Scientist: The target is an FHA domain-containing protein from Cyanobacteriota, possibly just one domain of it. Its site is an exposed strand with neighbouring loops.

Target sequence: MLVELRDAGSGTLLNRVQLDDPPHPGSWLELDGICYLIMQRQHRYSLKGGAYQLSAVALVVKPQSRPVDAKYWRHGWVIGDPTCRFNALSPLLRCVVWPDGPCGECSHFEAR

Starting minibinder: GPPPKEVIFSISPSEYLRGGKIRATIKTDGNPREVEVYEDPPELTPERFREALRRFLERERRR

The predicted pose of the binder on its target:
Amino acid sequence: MLVELRDAGSGTLLNRVQLDDPPHPGSWLELDGICYLIMQRQHRYSLKGGAYQLSAVALVVKPQSRPVDAKYWRHGWVIGDPTCRFNALSPLLRCVVWPDGPCGECSHFEAR
Amino acid sequence: GPPPKEVIFSISPSEYLRGGKIRATIKTDGNPREVEVYEDPPELTPERFREALRRFLERERRR
Repeated sequence: MLVELRDAGSGTLLNRVQLDDPPHPGSWLELDGICYLIMQRQHRYSLKGGAYQLSAVALVVKPQSRPVDAKYWRHGWVIGDPTCRFNALSPLLRCVVWPDGPCGECSHFEAR
Repeated sequence: GPPPKEVIFSISPSEYLRGGKIRATIKTDGNPREVEVYEDPPELTPERFREALRRFLERERRR
């Protein structure tokens, strides 16, 4: 299907790409050498002739490489150490305490 | 009132990754509302979004 890529910061349309299976939010997509983190997936329906029709699928993205210590843990991607109490358990943020990491050198670690 | 001309479902990673209900923000003619779309996290299929849309419109009709 034809999928819109939109910049998360500006909302600007970056590209339209043909994808057979659009990726889920919280994963990465590489296109033409640029890596994107998928912040949201959007499905737009428009009312046409009394019925709603799917008119667009969009991925709201930001240019961001997958962190080297990102890992798939249980049901999704996390950044760093998921056993840390402060880990956000999210691909969007390591934690609020030491967001840049690395977790192995963190003096704030507490077990979950 | 009149039906919205456009409905946008927006799904974020925290809803998808937690294994719980998929919650979506539904934006209609500029007025966002949060709804639960599905209980299990998995396929973001057109069929699931059509069902969520049907349920949303039924709720709006009864308000």

How do they meet?

Colleague: The binder's first strand pairs, backbone to backbone, with target Arg41, His43, Tyr45 and Leu47. Its first helix lies against the target's loops around Pro25 and His75, and its second covers target Tyr45 and Tyr52. All structures and outcomes here are computed predictions, so real binding may differ.

Scientist: In the binder's strand, Phe9 rests on target Tyr45 and Ile11 on target Pro25, while loop residue Leu44 touches target His24 and Arg41. Is the F9N/I11D/L44M variant predicted to bind more tightly than the starting design?

Colleague: No, far less tightly, and no reliable complex emerges. Making two hydrophobic strand residues polar probably removes important packing, though the mutations cannot be judged separately.

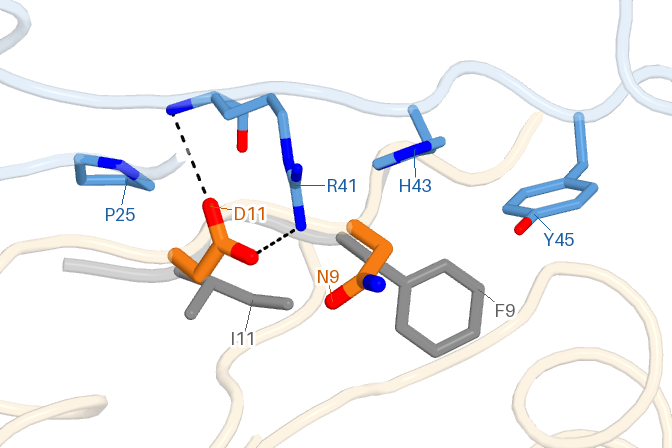
Binder I11D and F9N near target Pro25, Arg41, His43 and Tyr45, with old side chains gray, new ones orange and target residues blue. In every panel, a dashed line is a polar contact in that particular model; the text counts only contacts that most of the models share.

Scientist: Binder Glu6 forms a salt bridge with target Arg44, Ile8 touches target Gln42 and Arg44, and first-helix Arg18 has no steady partner. Would predicted binding be better or worse after E6D/I8S/R18S?

Colleague: Worse. Asp6 trades the salt bridge for a hydrogen bond to target Ser46, and Ser8 keeps only the Arg44 contact. The shorter side chains may cover the target strand less well.

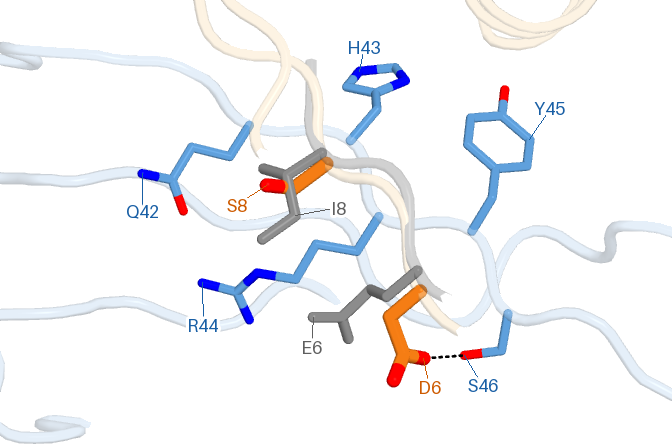
Binder E6D and I8S beside target Gln42, Arg44 and Ser46.

Scientist: Suppose E6R/F9A/R18K were present, altering the partners of target Arg44 and Tyr45. Would we expect a poorer binder?

Colleague: Yes, a much poorer one, with no dependable placement. Arg6 might repel target Arg44, and alanine cannot replace an aromatic ring's packing.

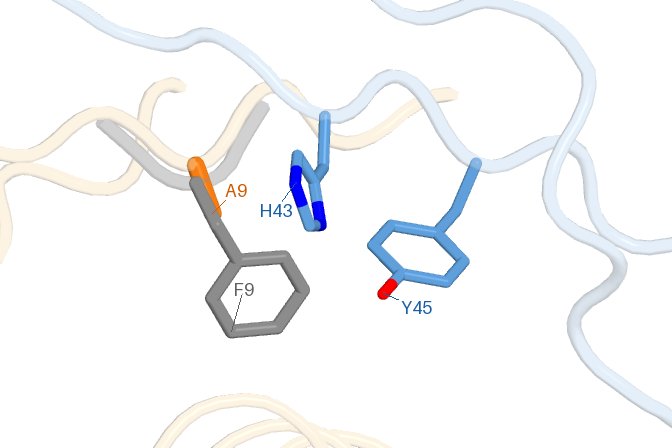
Binder F9A with target His43 and Tyr45.

Scientist: The backbone of binder loop residue Pro4 hydrogen-bonds to target Tyr52, and Ile11 sits against target Pro25. Does the P4N/I11K variant bind more tightly in the model?

Colleague: No, far less tightly, and its position is uncertain. As with aspartate earlier, a charge at binder position 11 may suit the target's nonpolar proline poorly.

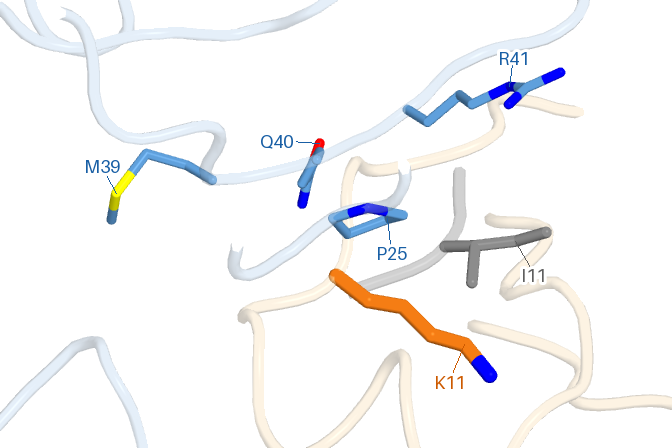
Binder I11K, laid onto the earlier design's pose, near target Pro25, Met39, Gln40 and Arg41.

Scientist: Binder Tyr16, in the first helix, touches target His24, which loop residue Pro42 only grazes. Would predicted binding be better or worse after E6D/Y16W/P42R, which also shortens the partner of target Arg44?

Colleague: Better, making this the best design so far. Trp16 spans target His24 and Pro25 and hydrogen-bonds to the backbone of target His75. Arg42 also meets His75, and Asp6 bonds to target Ser46, though binder Leu44 loses its contacts. The added grip on the loops plausibly explains the gain.

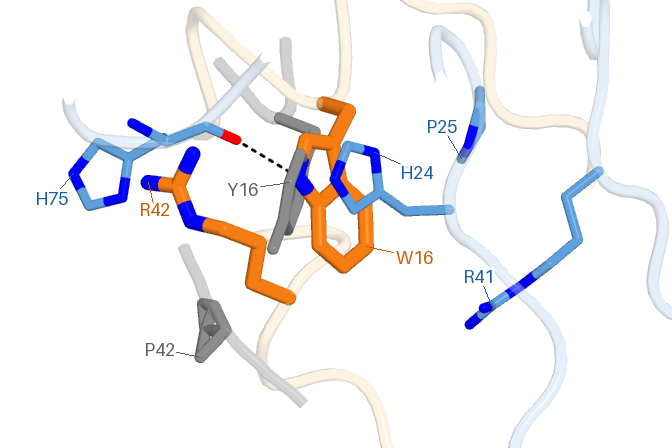
Binder Y16W and P42R among target His24, Pro25, Arg41 and His75.

Scientist: In that design's helices, Leu17 touches target Gly76 and Leu53 touches target Tyr52. Suppose L17Y/L53I were added. Would we expect a poorer binder?

Colleague: No, a better one, and both mutations carry forward. Tyr17 lies against target His75, Gly76 and Leu89 and hydrogen-bonds to the backbone of target Trp73. Ile53 reaches both target Tyr45 and Tyr52. Broader packing at either position could be responsible.

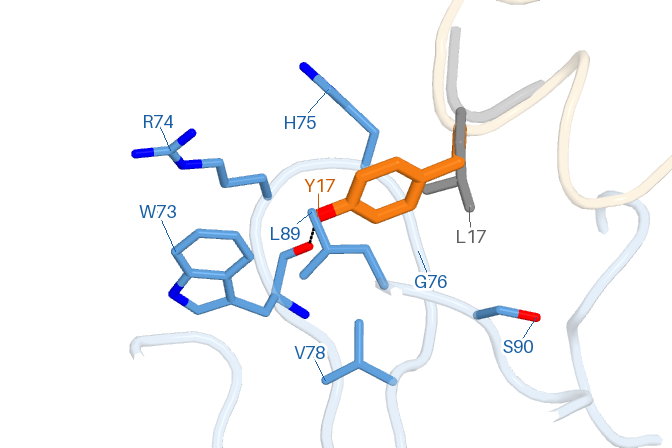
Binder L17Y near target Trp73, His75, Gly76 and Leu89.

Scientist: Binder Val7 pairs with the backbone of target Tyr45, which Phe9 and Ile53 both press against. Is the V7G/F9L/I53V variant predicted to bind more tightly than the best design so far?

Colleague: No, far less tightly, without a convincing bound arrangement. All three side chains shrink, probably hollowing out the packing around target Tyr45, and glycine may loosen the strand.

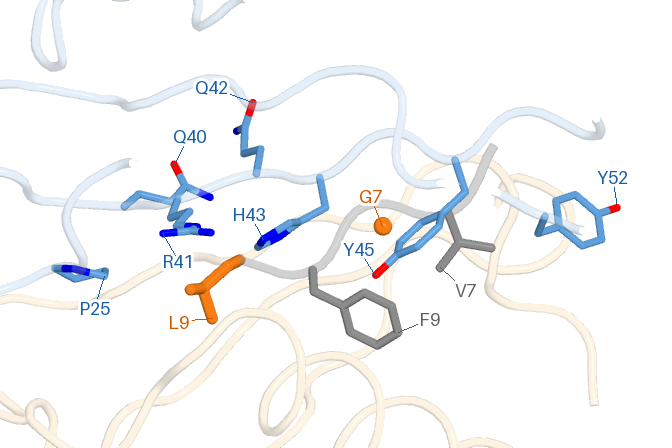
Binder F9L and V7G near target His43, Tyr45 and Tyr52.

Scientist: Binder Ile11 rests on target Pro25, while loop residue Ser12 just brushes target Pro25 and Met39. Would modelled binding be better or worse after I11Y/S12R?

Colleague: Much worse. Tyr11 adds hydrogen bonds to target His24 and Arg41, and Arg12 meets target Gln40. But binder Phe9 loses target Tyr45, and binder Ile8 and Ser10 lose target Gln42. Extra bulk at one end may unseat the strand.

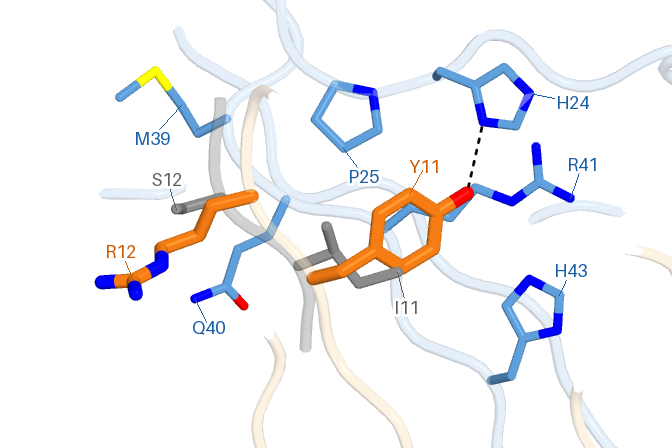
Binder I11Y and S12R with target His24, Pro25, Gln40 and Arg41.

Scientist: Binder Asp6 currently engages target Arg44 and Ser46, and Trp16 engages target His24, Pro25 and His75. Suppose D6E/W16E were present. Would we expect a poorer binder?

Colleague: Yes, a far poorer one. Glu6 keeps a salt bridge to target Arg44, but Glu16 finds no lasting contact. Losing the tryptophan ring is the likelier cause.

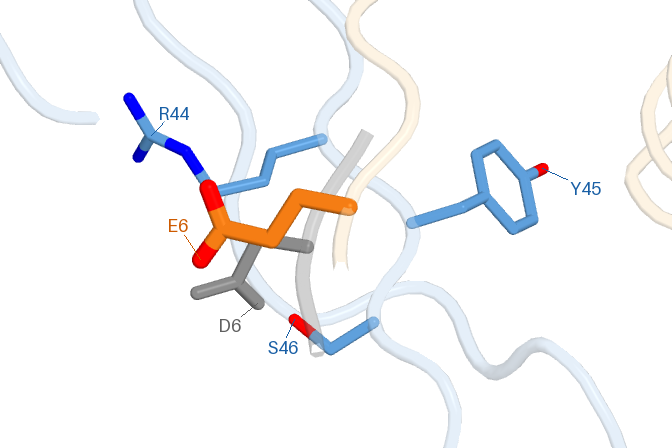
Binder D6E beside target Arg44, Tyr45 and Ser46.

Scientist: Binder Val7 pairs with target Tyr45, Ile8 touches target Gln42 and Arg44, and Tyr17 bonds to target Trp73. Is the V7I/I8T/Y17L variant predicted to bind more tightly?

Colleague: No, about as tightly, so it is not kept. Ile7 gains target Tyr52, Thr8 retains target Gln42, and Leu17 retains target His75 and Gly76 without the hydrogen bond. Gains and losses may cancel.

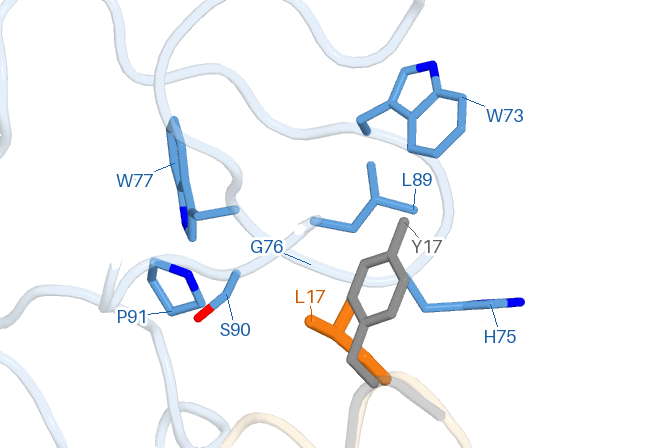
Binder Y17L near target Trp73, His75, Gly76 and Leu89.

Scientist: Binder Pro13, in the first helix, nestles against target Pro25, Gly26, Met39 and Pro91. Would predicted binding be better or worse after I11Y/P13L/Y17L, which also changes partners of target Pro25 and Trp73?

Colleague: Much worse. Tyr11 again bonds to target His24 and Arg41, and Leu13 gains a backbone bond to target Met39, but Leu17 hardly reaches the target. The larger residues at 11 and 13 may shift the helix.

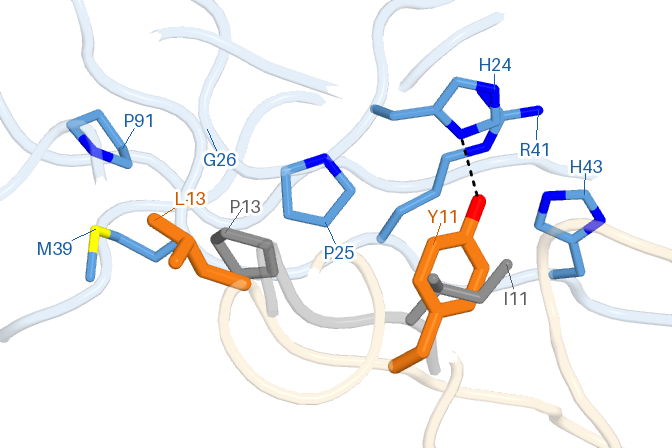
Binder P13L and I11Y among target His24, Pro25, Met39, Arg41 and Pro91.

Scientist: Suppose S12W/P13E/Y17I were present, replacing that same proline, the lightly touching serine before it and the partner of target Trp73. Would we expect a poorer binder?

Colleague: Yes, a much poorer one. Trp12 meets target Gln40, Glu13 lies against target Pro25, Gly26 and Pro91, and Ile17 keeps only target Gly76. Binder Ile11 loses its packing, and Trp16 its bond to target His75. A charge between the target's prolines may be part of the trouble.

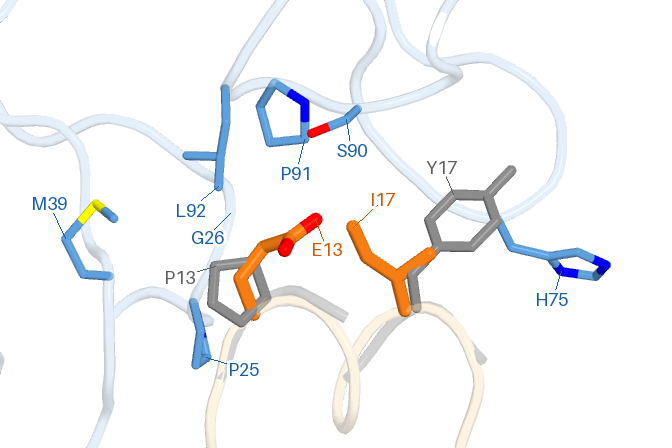
Binder P13E and Y17I near target Pro25, Gly26, His75 and Pro91.

Scientist: Returning to binder Pro4 and Ile11, partners of target Tyr52 and Pro25, does the P4M/I11Y variant bind more tightly in the model?

Colleague: No, less tightly. Met4 preserves the backbone bond and Tyr11 makes its extra hydrogen bonds, but binder Pro3 loses target Leu47 and Pro13 loses target Met39. Tyrosine may be too large here, although it never appears as a lone mutation.

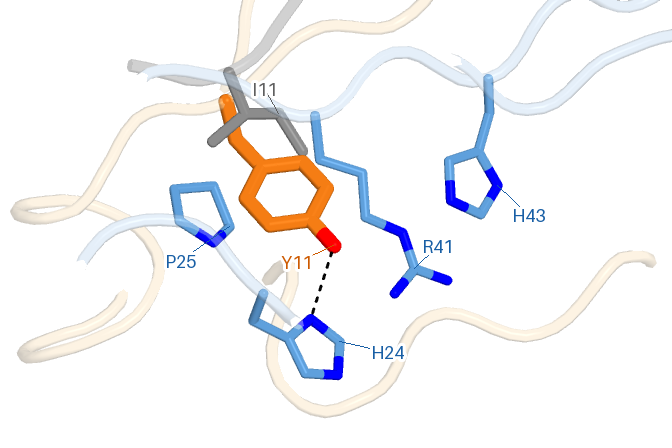
Binder I11Y with target His24, Pro25, Arg41 and His43.

Scientist: Binder Val7 and Ile8 line target Gln42, Arg44 and Tyr45, and second-helix Pro46 skims that tyrosine. Would predicted binding be better or worse after V7R/I8D/P46Y?

Colleague: Far worse, with no trustworthy complex to inspect. Valine and isoleucine favor strands, whereas aspartate does not, so the pairing may suffer.

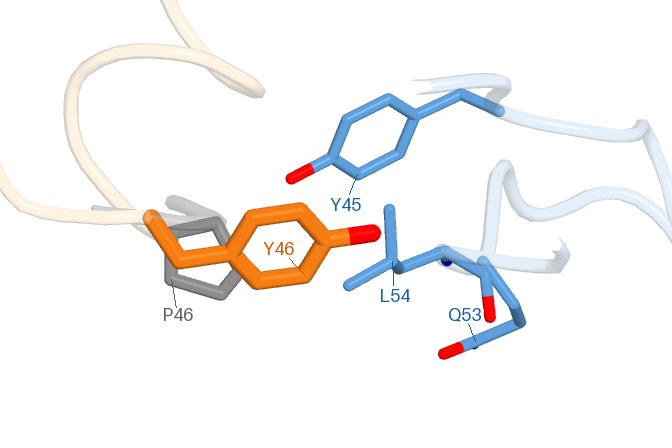
Binder P46Y, laid onto the earlier design's pose, near target Tyr45, Gln53 and Leu54.

Scientist: Binder Phe9 and second-helix Phe49 both engage target His43 and Tyr45, while binder Arg42 touches target His75. Suppose F9L/R42A/F49W were present. Would we expect a poorer binder?

Colleague: Yes, a far poorer one. Trp49 keeps both partners, but Leu9 holds only its backbone bond, Ala42 loses contact, and binder Trp16 no longer bonds to target His75. Weaker holds on both Tyr45 and His75 probably contribute.

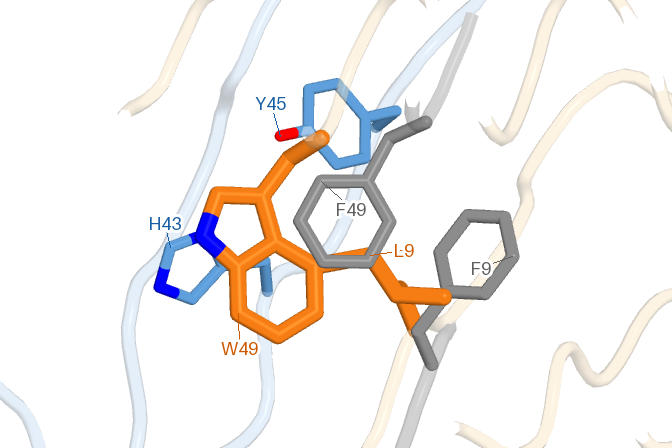
Binder F9L and F49W beside target His43 and Tyr45.

Scientist: Along the binder's strand, Lys5 pairs with target Leu47, Asp6 engages target Arg44 and Ser46, and Ile11 touches target Pro25. Is the K5R/D6E/I11V variant predicted to bind more tightly?

Colleague: Yes, more tightly, and it becomes the best design so far. All three positions keep those partners, while binder Trp16 gains a hydrogen bond to target His24 and binder Arg50 one to the backbone of target Tyr52. The smaller valine may ease the fit, but the contacts do not clearly explain the gain.

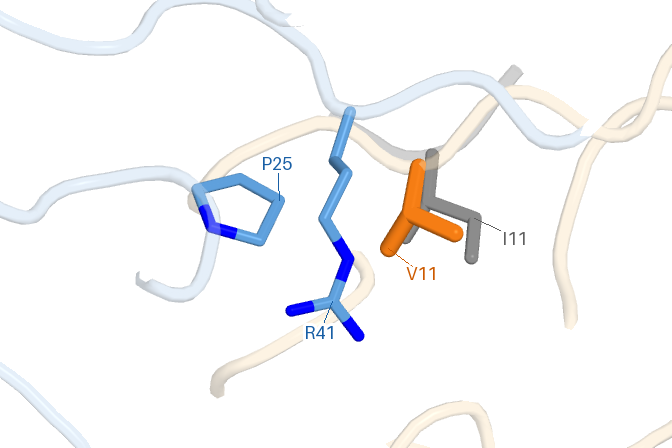
Binder I11V with target Pro25 and Arg41.

Scientist: Binder Ile8 still touches target Gln42 and Arg44, and Phe9 still rests on target Tyr45. Would modelled binding be better or worse after I8K/F9V?

Colleague: Much worse. Both new residues keep those partners, but binder Glu6 loses its salt bridge and Trp16 its bond to target His24. Lysine puts positive charge beside target Arg44, and valine probably fills less space than the ring did.

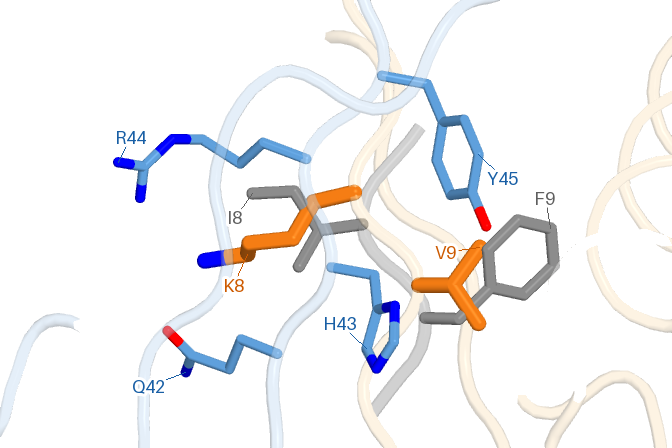
Binder F9V and I8K along target Gln42, His43, Arg44 and Tyr45.

Scientist: Binder Pro13 sits by target Pro25 and Pro91, Phe49 covers target His43 and Tyr45, and Arg50 bonds to target Tyr52. Suppose P13M/F49M/R50Y were present. Would we expect a poorer binder?

Colleague: Yes, a much poorer one. Met13 additionally reaches target Leu37 and Leu92, Met49 keeps its partners, and Tyr50 leans on target Tyr52. Binder Tyr17 shifts from target Trp73 and His75 toward Trp77 and Pro91. Replacing rigid rings with flexible methionines may cost more than the added contacts return.

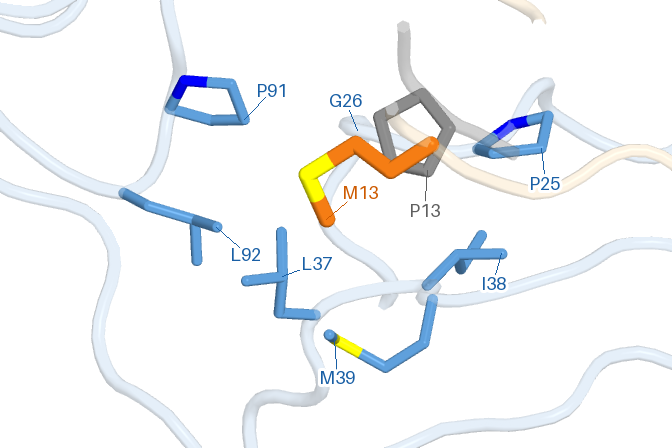
Binder P13M among target Pro25, Leu37, Met39, Pro91 and Leu92.

Scientist: Which design is best overall?

Colleague: The one carrying K5R/I11V/Y16W/L17Y/P42R/L53I, with Glu6 restored. It is predicted to bind far better than the start, through a confidently modelled interface.

Final sequence: GPPPREVIFSVSPSEWYRGGKIRATIKTDGNPREVEVYEDPRELTPERFREAIRRFLERERRR

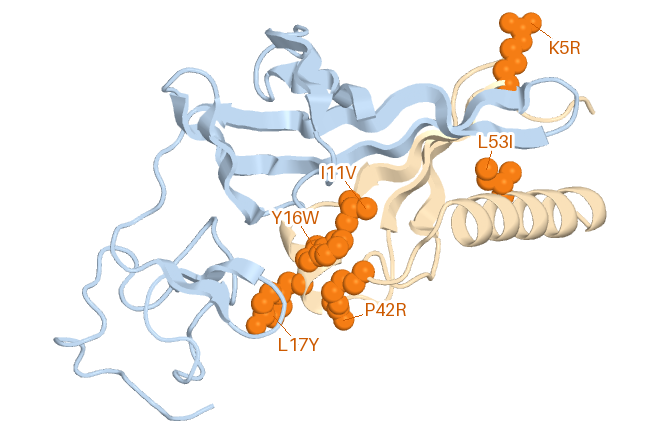
The final complex, with the target pale blue, the binder pale orange and side chains that differ from the start as orange spheres.

Scientist: So what does this target want from a binder?

Colleague: The predictions favor a strand paired with target Arg41 through Leu47. On it, they favor an acidic residue at 6 near target Arg44, beta-branched residues at 7 and 8, phenylalanine at 9 against target Tyr45, and a compact hydrophobic residue at 11 against target Pro25.

In the first helix, they favor Pro13, followed by Trp16 and Tyr17, aromatics that both pack and hydrogen-bond, although one variant tolerates Leu17. Binder Arg42 adds contact with target His75, while Phe49 and Ile53 supply hydrophobic cover around target Tyr45.

They disfavor variants that shrink Phe9, put a charge or tyrosine at 11, put charges at 7, 8 or 16, or replace Pro13. Because the mutations always come in groups, each preference is an inference. Extra contacts in one place often fail to improve predicted binding when contacts elsewhere slip.